# Shaping a minibinder for a phage head-tail joining protein

The target is a phage head-tail joining protein from Bacillales. Its binding site consists mostly of strands, with neighbouring loops and a little helix, and mixes nonpolar side chains with charged ones.

Target sequence: MATPWSDVVYLISLVEGQDNEGFPSIVESEPKQVFANKKSVRSQEYYMAKQAGVELSLMFEVRSIDYNGEEQLIYNELSHDVERTYEKGEFIEVVCKRRSDDHGN

Starting binder, 67 residues: NPLIDRVLAGYARGIQRIVIRRTREFAAMPATEGHADRFIRNISRVTGVSERDLRRVLALTRAELAQ

Predicted structure:
Amino acid sequence: MATPWSDVVYLISLVEGQDNEGFPSIVESEPKQVFANKKSVRSQEYYMAKQAGVELSLMFEVRSIDYNGEEQLIYNELSHDVERTYEKGEFIEVVCKRRSDDHGN
Amino acid sequence: NPLIDRVLAGYARGIQRIVIRRTREFAAMPATEGHADRFIRNISRVTGVSERDLRRVLALTRAELAQ
């Protein structure tokens, strides 16, 4: 039985920045911790895709006031890229996918 | 630039936007010769965009700015 708003995600913006020598780059913002509701994809689709090795999108419901268009999030220490959002008034559904490079996550 | 858009079409929209903008700023800076490899590697690491795709974006951006 899940407690509402008990999932923790860290929202991360990609921002303009500089590398260690001052040259232009893109850097990650400091993570912003928010609470969310993880929403499941349909069980049968998830199970069959997992057996085939296909990664499925995850969905999080976050409060609209907590979401500022961040491009990435961390959940369970794994980085995910935000694919799209759907606004539902006081809440936003954030659809994301685990980053494919796995290195340092 | 429709060619740049095509190169980046498979990536998330937010990634496309910041890569396009930052690459344009990099390409517009004086004396960027010799530093492209570092720029490409750093952007690829953070964004997940392949180095091949980023090199194509940089080349197209430079061509656009030369007009």

All structures and binding effects here are computed rather than measured, and they could be mistaken. Each mutant is compared with its parent, the best design so far.

## Helix 2 and the target strands

Problem: To begin simply, what does I18Y do to predicted affinity?

Solution: It reduces it sharply. Binder I18 rests against target V15 and I26, whereas the mutant has no reliable pose. The larger ring may not fit, and isoleucine stays.

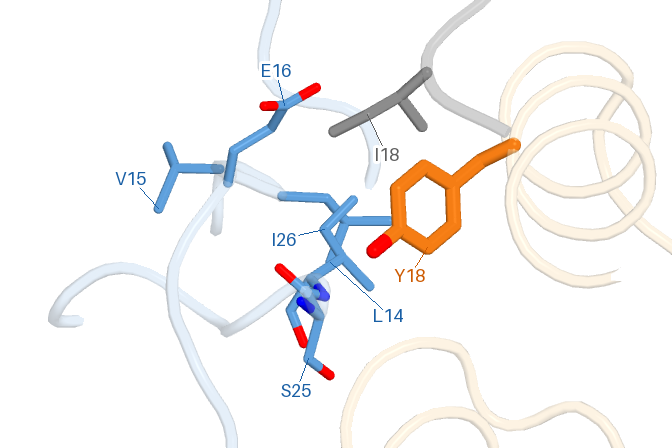
I18Y, with the old side chain gray, the new one orange, and target L14, V15, E16, S25 and I26 blue. Throughout, dashed lines are the polar contacts of just the one model drawn; the text goes by what most predictions agree on, which may be fewer bonds.

Problem: In your opinion, does F26Y push modelled affinity up or down?

Solution: Neither, it seems. Both rings lie against target P24, so the added hydroxyl appears to offer little. The parent keeps F26.

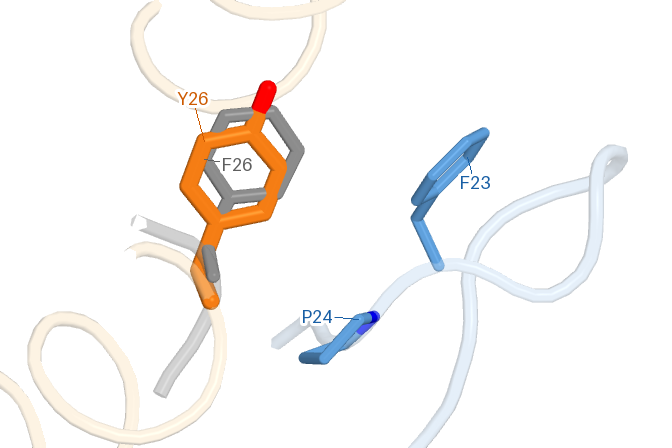
F26Y beside target F23 and P24.

Problem: Is the E25R mutant predicted to bind more strongly or more weakly than the parent?

Solution: More weakly. Binder E25 sits near the similarly charged target E16, so reversing its charge looks attractive. Yet the mutant cannot be placed confidently, and the contacts do not explain why. E25 remains.

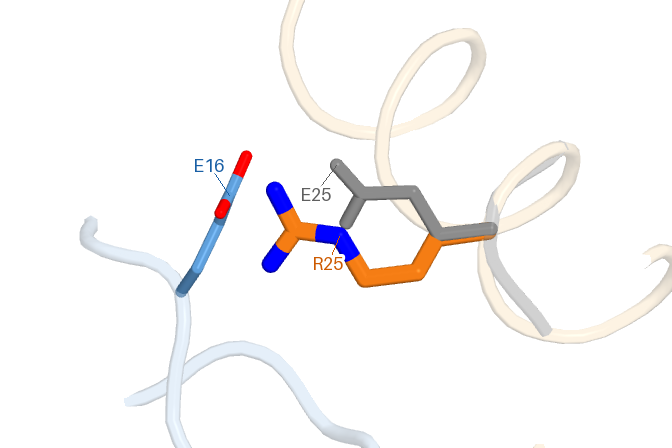
E25R laid onto the parent's pose, with target E16.

## Helix 3

Problem: How would computed binding shift if the binder took on R45K?

Solution: It would probably not shift. Binder R45 hydrogen-bonds to target R99 through its own backbone, while lysine only grazes that residue. Another flexible, positive side chain seems adequate, but the swap is not kept.

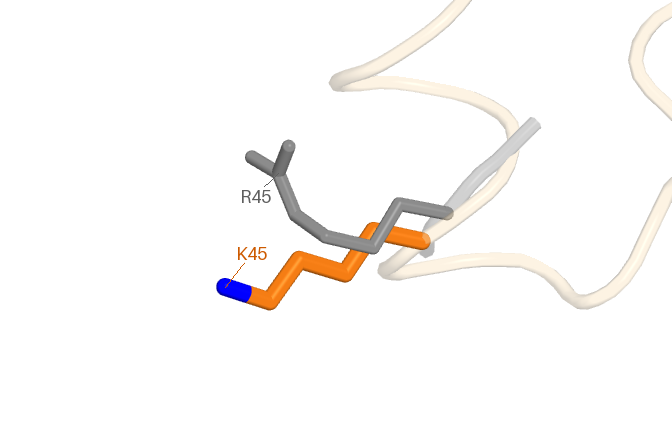
R45K, with no target residue near enough to draw.

Problem: And what does R45W do to expected affinity?

Solution: It reduces it. The parent's backbone bond to target R99 gives way to an uncertain pose. Since lysine is tolerated, tryptophan's bulk or lack of charge may be responsible. R45 stays.

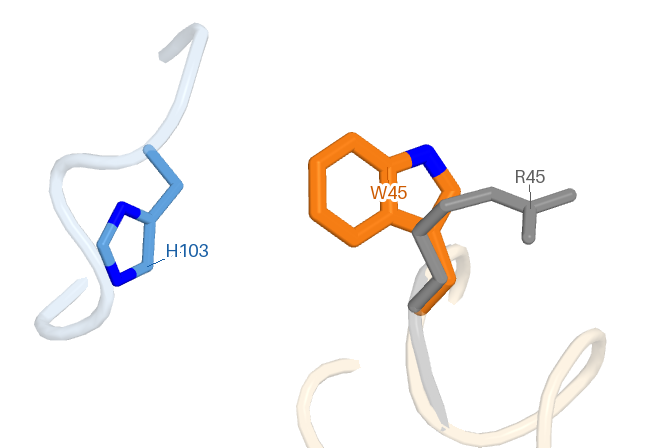
R45W laid onto the parent's pose, with target H103.

## The middle of helix 2

Problem: Would you say R22L pushes predicted affinity up or down?

Solution: Up, by a large margin, and this mutant becomes the parent. Binder R22 lies against target E16, P24 and I26, forms a salt bridge with E16, and hydrogen-bonds to the backbone of G17 and S25. Leucine keeps only the packing with E16 and I26.

The pose also shifts. Binder I18 moves from target V15 and I26 to E71, binder A31 meets target F23, and the backbone of binder G10 bonds to target K97, while binder M29 leaves target P24. A compact nonpolar side chain may let the whole binder settle better, outweighing the lost polar bonds.

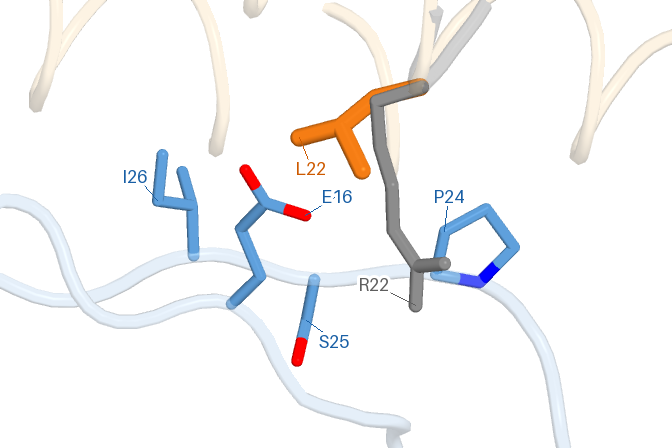
R22L, with the old binder laid onto the new pose beside target E16, P24, S25 and I26.

## The start of helix 2 and the preceding loop

Problem: Is the A9R mutant a stronger or weaker predicted binder than the parent?

Solution: Neither, about on par. In this loop, neither alanine nor arginine makes lasting contact with the target, and the parent is unchanged.

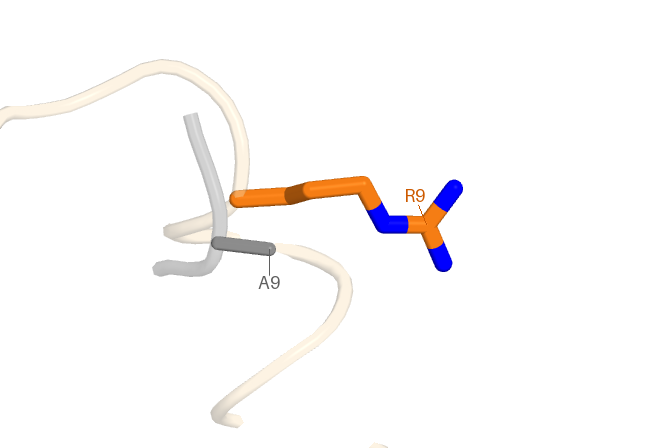
A9R, with no target residue close enough to show.

Problem: How would modelled binding respond to G14T?

Solution: It would probably strengthen. Binder G14 has no steady partner, but threonine hydrogen-bonds to the backbone of target V82. That bond plausibly anchors the start of helix 2 to a strand, and replacing glycine may also limit flexibility. G14T is carried forward.

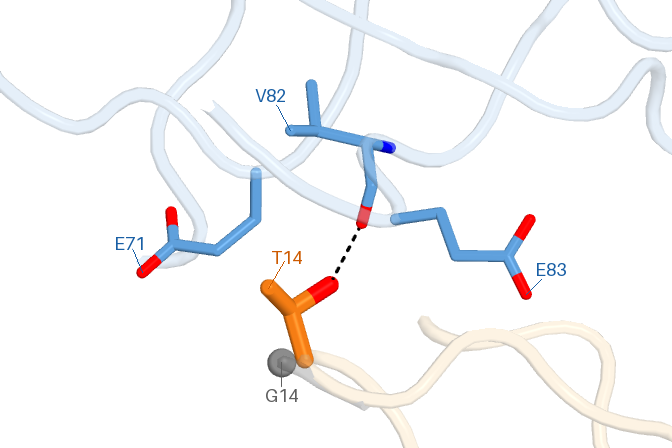
G14T with target E71, V82 and E83.

Problem: What does I15R do to computed affinity?

Solution: It lowers it. Binder I15 leans on target D81. Arginine keeps that contact, adds a salt bridge there and touches target Q72, but it also approaches the positive target R99, and binder G10 loses its bond to target K97. These costs may outweigh the bridge. I15 stays.

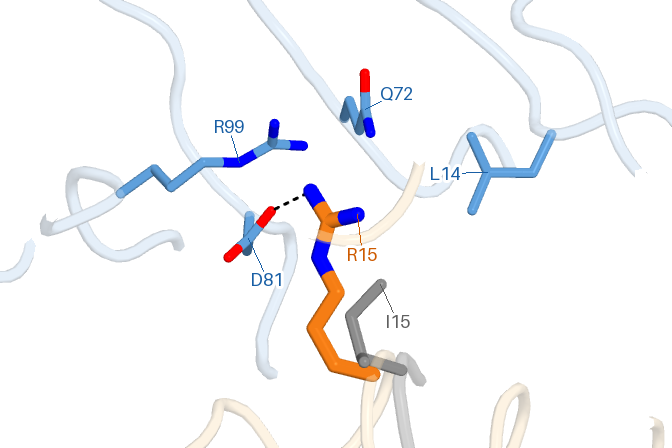
I15R among target L14, Q72, D81 and R99.

Problem: Which way do you think A12D moves predicted affinity?

Solution: Far down, so it is dropped. Binder A12 sits against target D81, whereas aspartate holds no steady contact, probably because the two acids repel. Its neighbours suffer too: binder G10, T14 and I15 lose their links to target K97, V82 and D81, respectively.

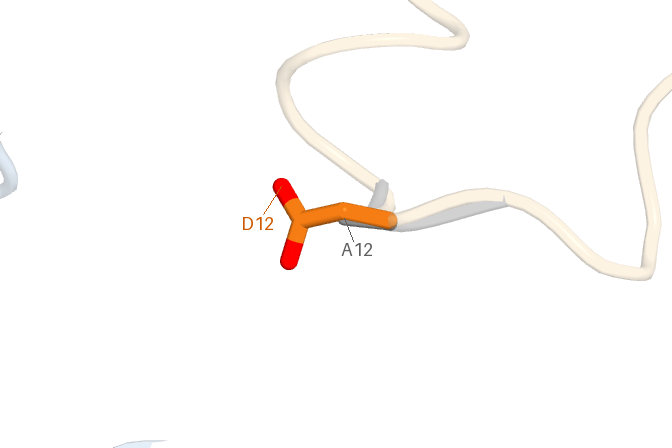
A12D, with the old binder laid onto the new pose and no target residue near enough to draw.

## Along target E21 to I26

Problem: Should we expect the A31V mutant to bind more or less tightly than the parent?

Solution: About equally, by prediction. Binder A31, in a loop, rests on target F23. Valine only brushes that ring, and binder M29 loses touch with target G22. The extra bulk brings no evident benefit and is not kept.

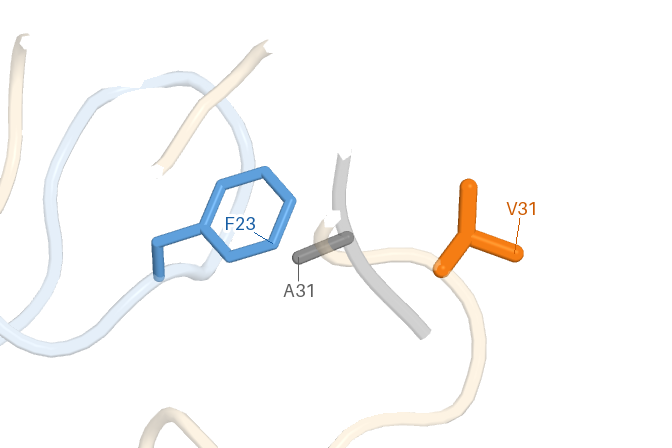
A31V next to target F23.

Problem: How would computed binding change with F26L?

Solution: It would likely weaken greatly. Both side chains reach from helix 2 to target F23 and P24. Binder M29 leaves target G22, and binder N42 gains a hydrogen bond to target S25, changes that hardly explain so large a drop. Since tyrosine is tolerated in an earlier parent, an aromatic face against the proline may be what counts. F26 remains.

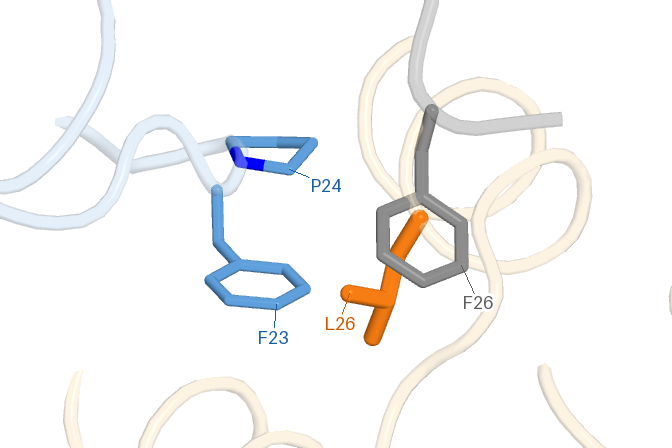
F26L against target F23 and P24.

Problem: What does L22Y do to modelled affinity?

Solution: It reduces it. Tyrosine touches target E16 and I26, as leucine does. Binder T14 gains packing with target V82, but binder M29 and V46 lose target G22 and V27, respectively. Like arginine, tyrosine may be too large for the best fit, so L22 stays.

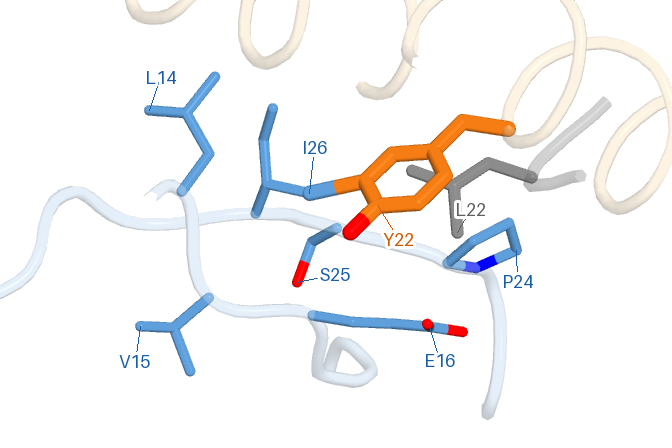
L22Y with target L14, V15, E16, P24, S25 and I26.

Problem: What is your view on H35Q: does predicted affinity rise or fall?

Solution: Neither, apparently. From helix 3, both residues hydrogen-bond to target E21 and lie against target F23, so glutamine seems to do the same job. It adds packing with E21, while binder M29 loses target G22. The parent keeps H35.

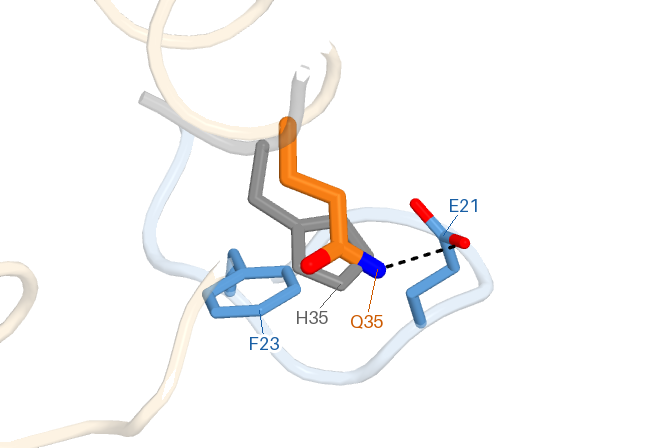
H35Q beside target E21 and F23.

## The loop before helix 2

Problem: With T14 in place, is the A9R mutant a stronger or weaker predicted binder than the parent?

Solution: Stronger, and it becomes the parent. Where alanine has no steady contact, arginine now hydrogen-bonds to the backbone of target Q51 and lies along A52 and G53. This apparently outweighs binder G10 losing target K97 and binder V46 losing target V27. Only G14T separates this mutant from the earlier A9R mutant, so T14 may position the loop within reach.

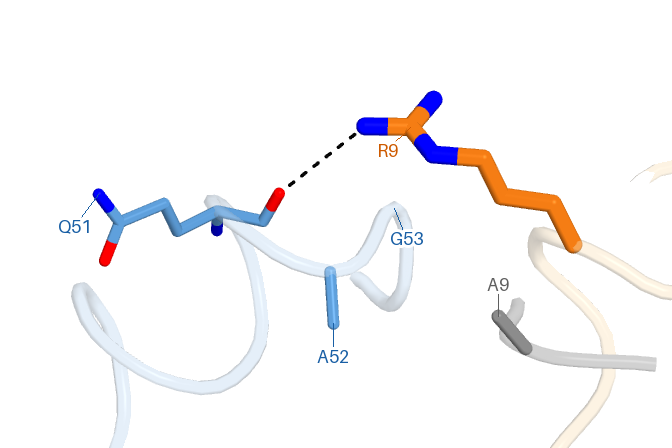
A9R with target Q51, A52 and G53.

Problem: How would predicted binding shift if the binder took on Y11S?

Solution: It would likely weaken. Binder Y11 only skims target V54, and serine only skims target E83 and K97. Although binder G10 regains its bond to K97, binder R9 loses target Q51 and A52, and binder T47 loses its backbone bond to target R99. Tyrosine may help shape the loop, and it stays.

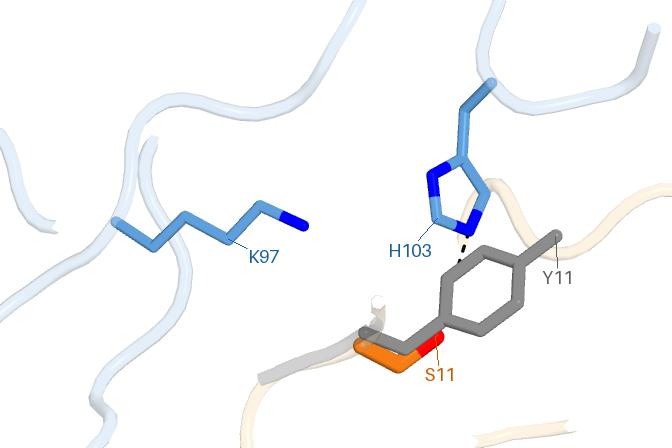
Y11S with target K97 and H103.

## The whole interface

The best design overall carries A9R/G14T/R22L. It has a confidently modelled interface and is predicted to bind far better than the start.

Final sequence: NPLIDRVLRGYARTIQRIVIRLTREFAAMPATEGHADRFIRNISRVTGVSERDLRRVLALTRAELAQ

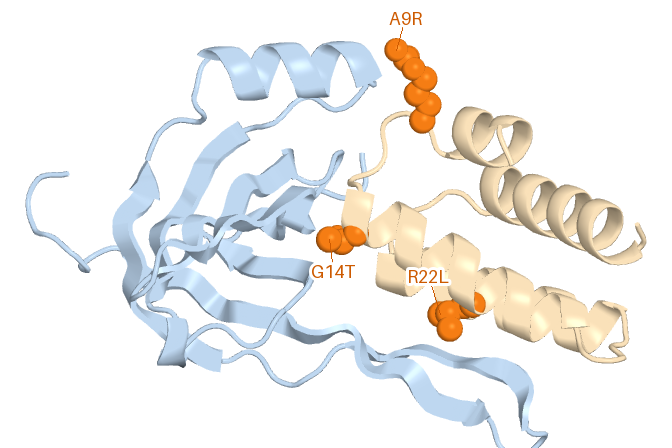
The final complex, with the target pale blue, the binder pale orange, and side chains that differ from the start as orange spheres.

The predictions favor a medium-sized nonpolar side chain at binder position 22, against target E16 and I26, and an aromatic ring at 26, against target F23 and P24. They also favor hydrogen bonds to the target backbone, from threonine at 14 and, with that threonine present, arginine at 9. Binder A12, I15 and I18 supply packing, and Y11 appears to help indirectly. In helix 3, binder F39, I43 and V46 cover target P24, I26 and L14, though no swap tests them, while position 35 accepts histidine or glutamine and 45 accepts arginine or lysine.

On the binder, the predictions disfavor an acid at 12, arginine at 15, 22 or 25, leucine at 26, serine at 11, and bulky rings at 18, 22 or 45, with 18, 25 and 45 tested only in the starting design. Despite the acidic residues at this site, a good fit and bonds to the target backbone are predicted to serve better than extra salt bridges.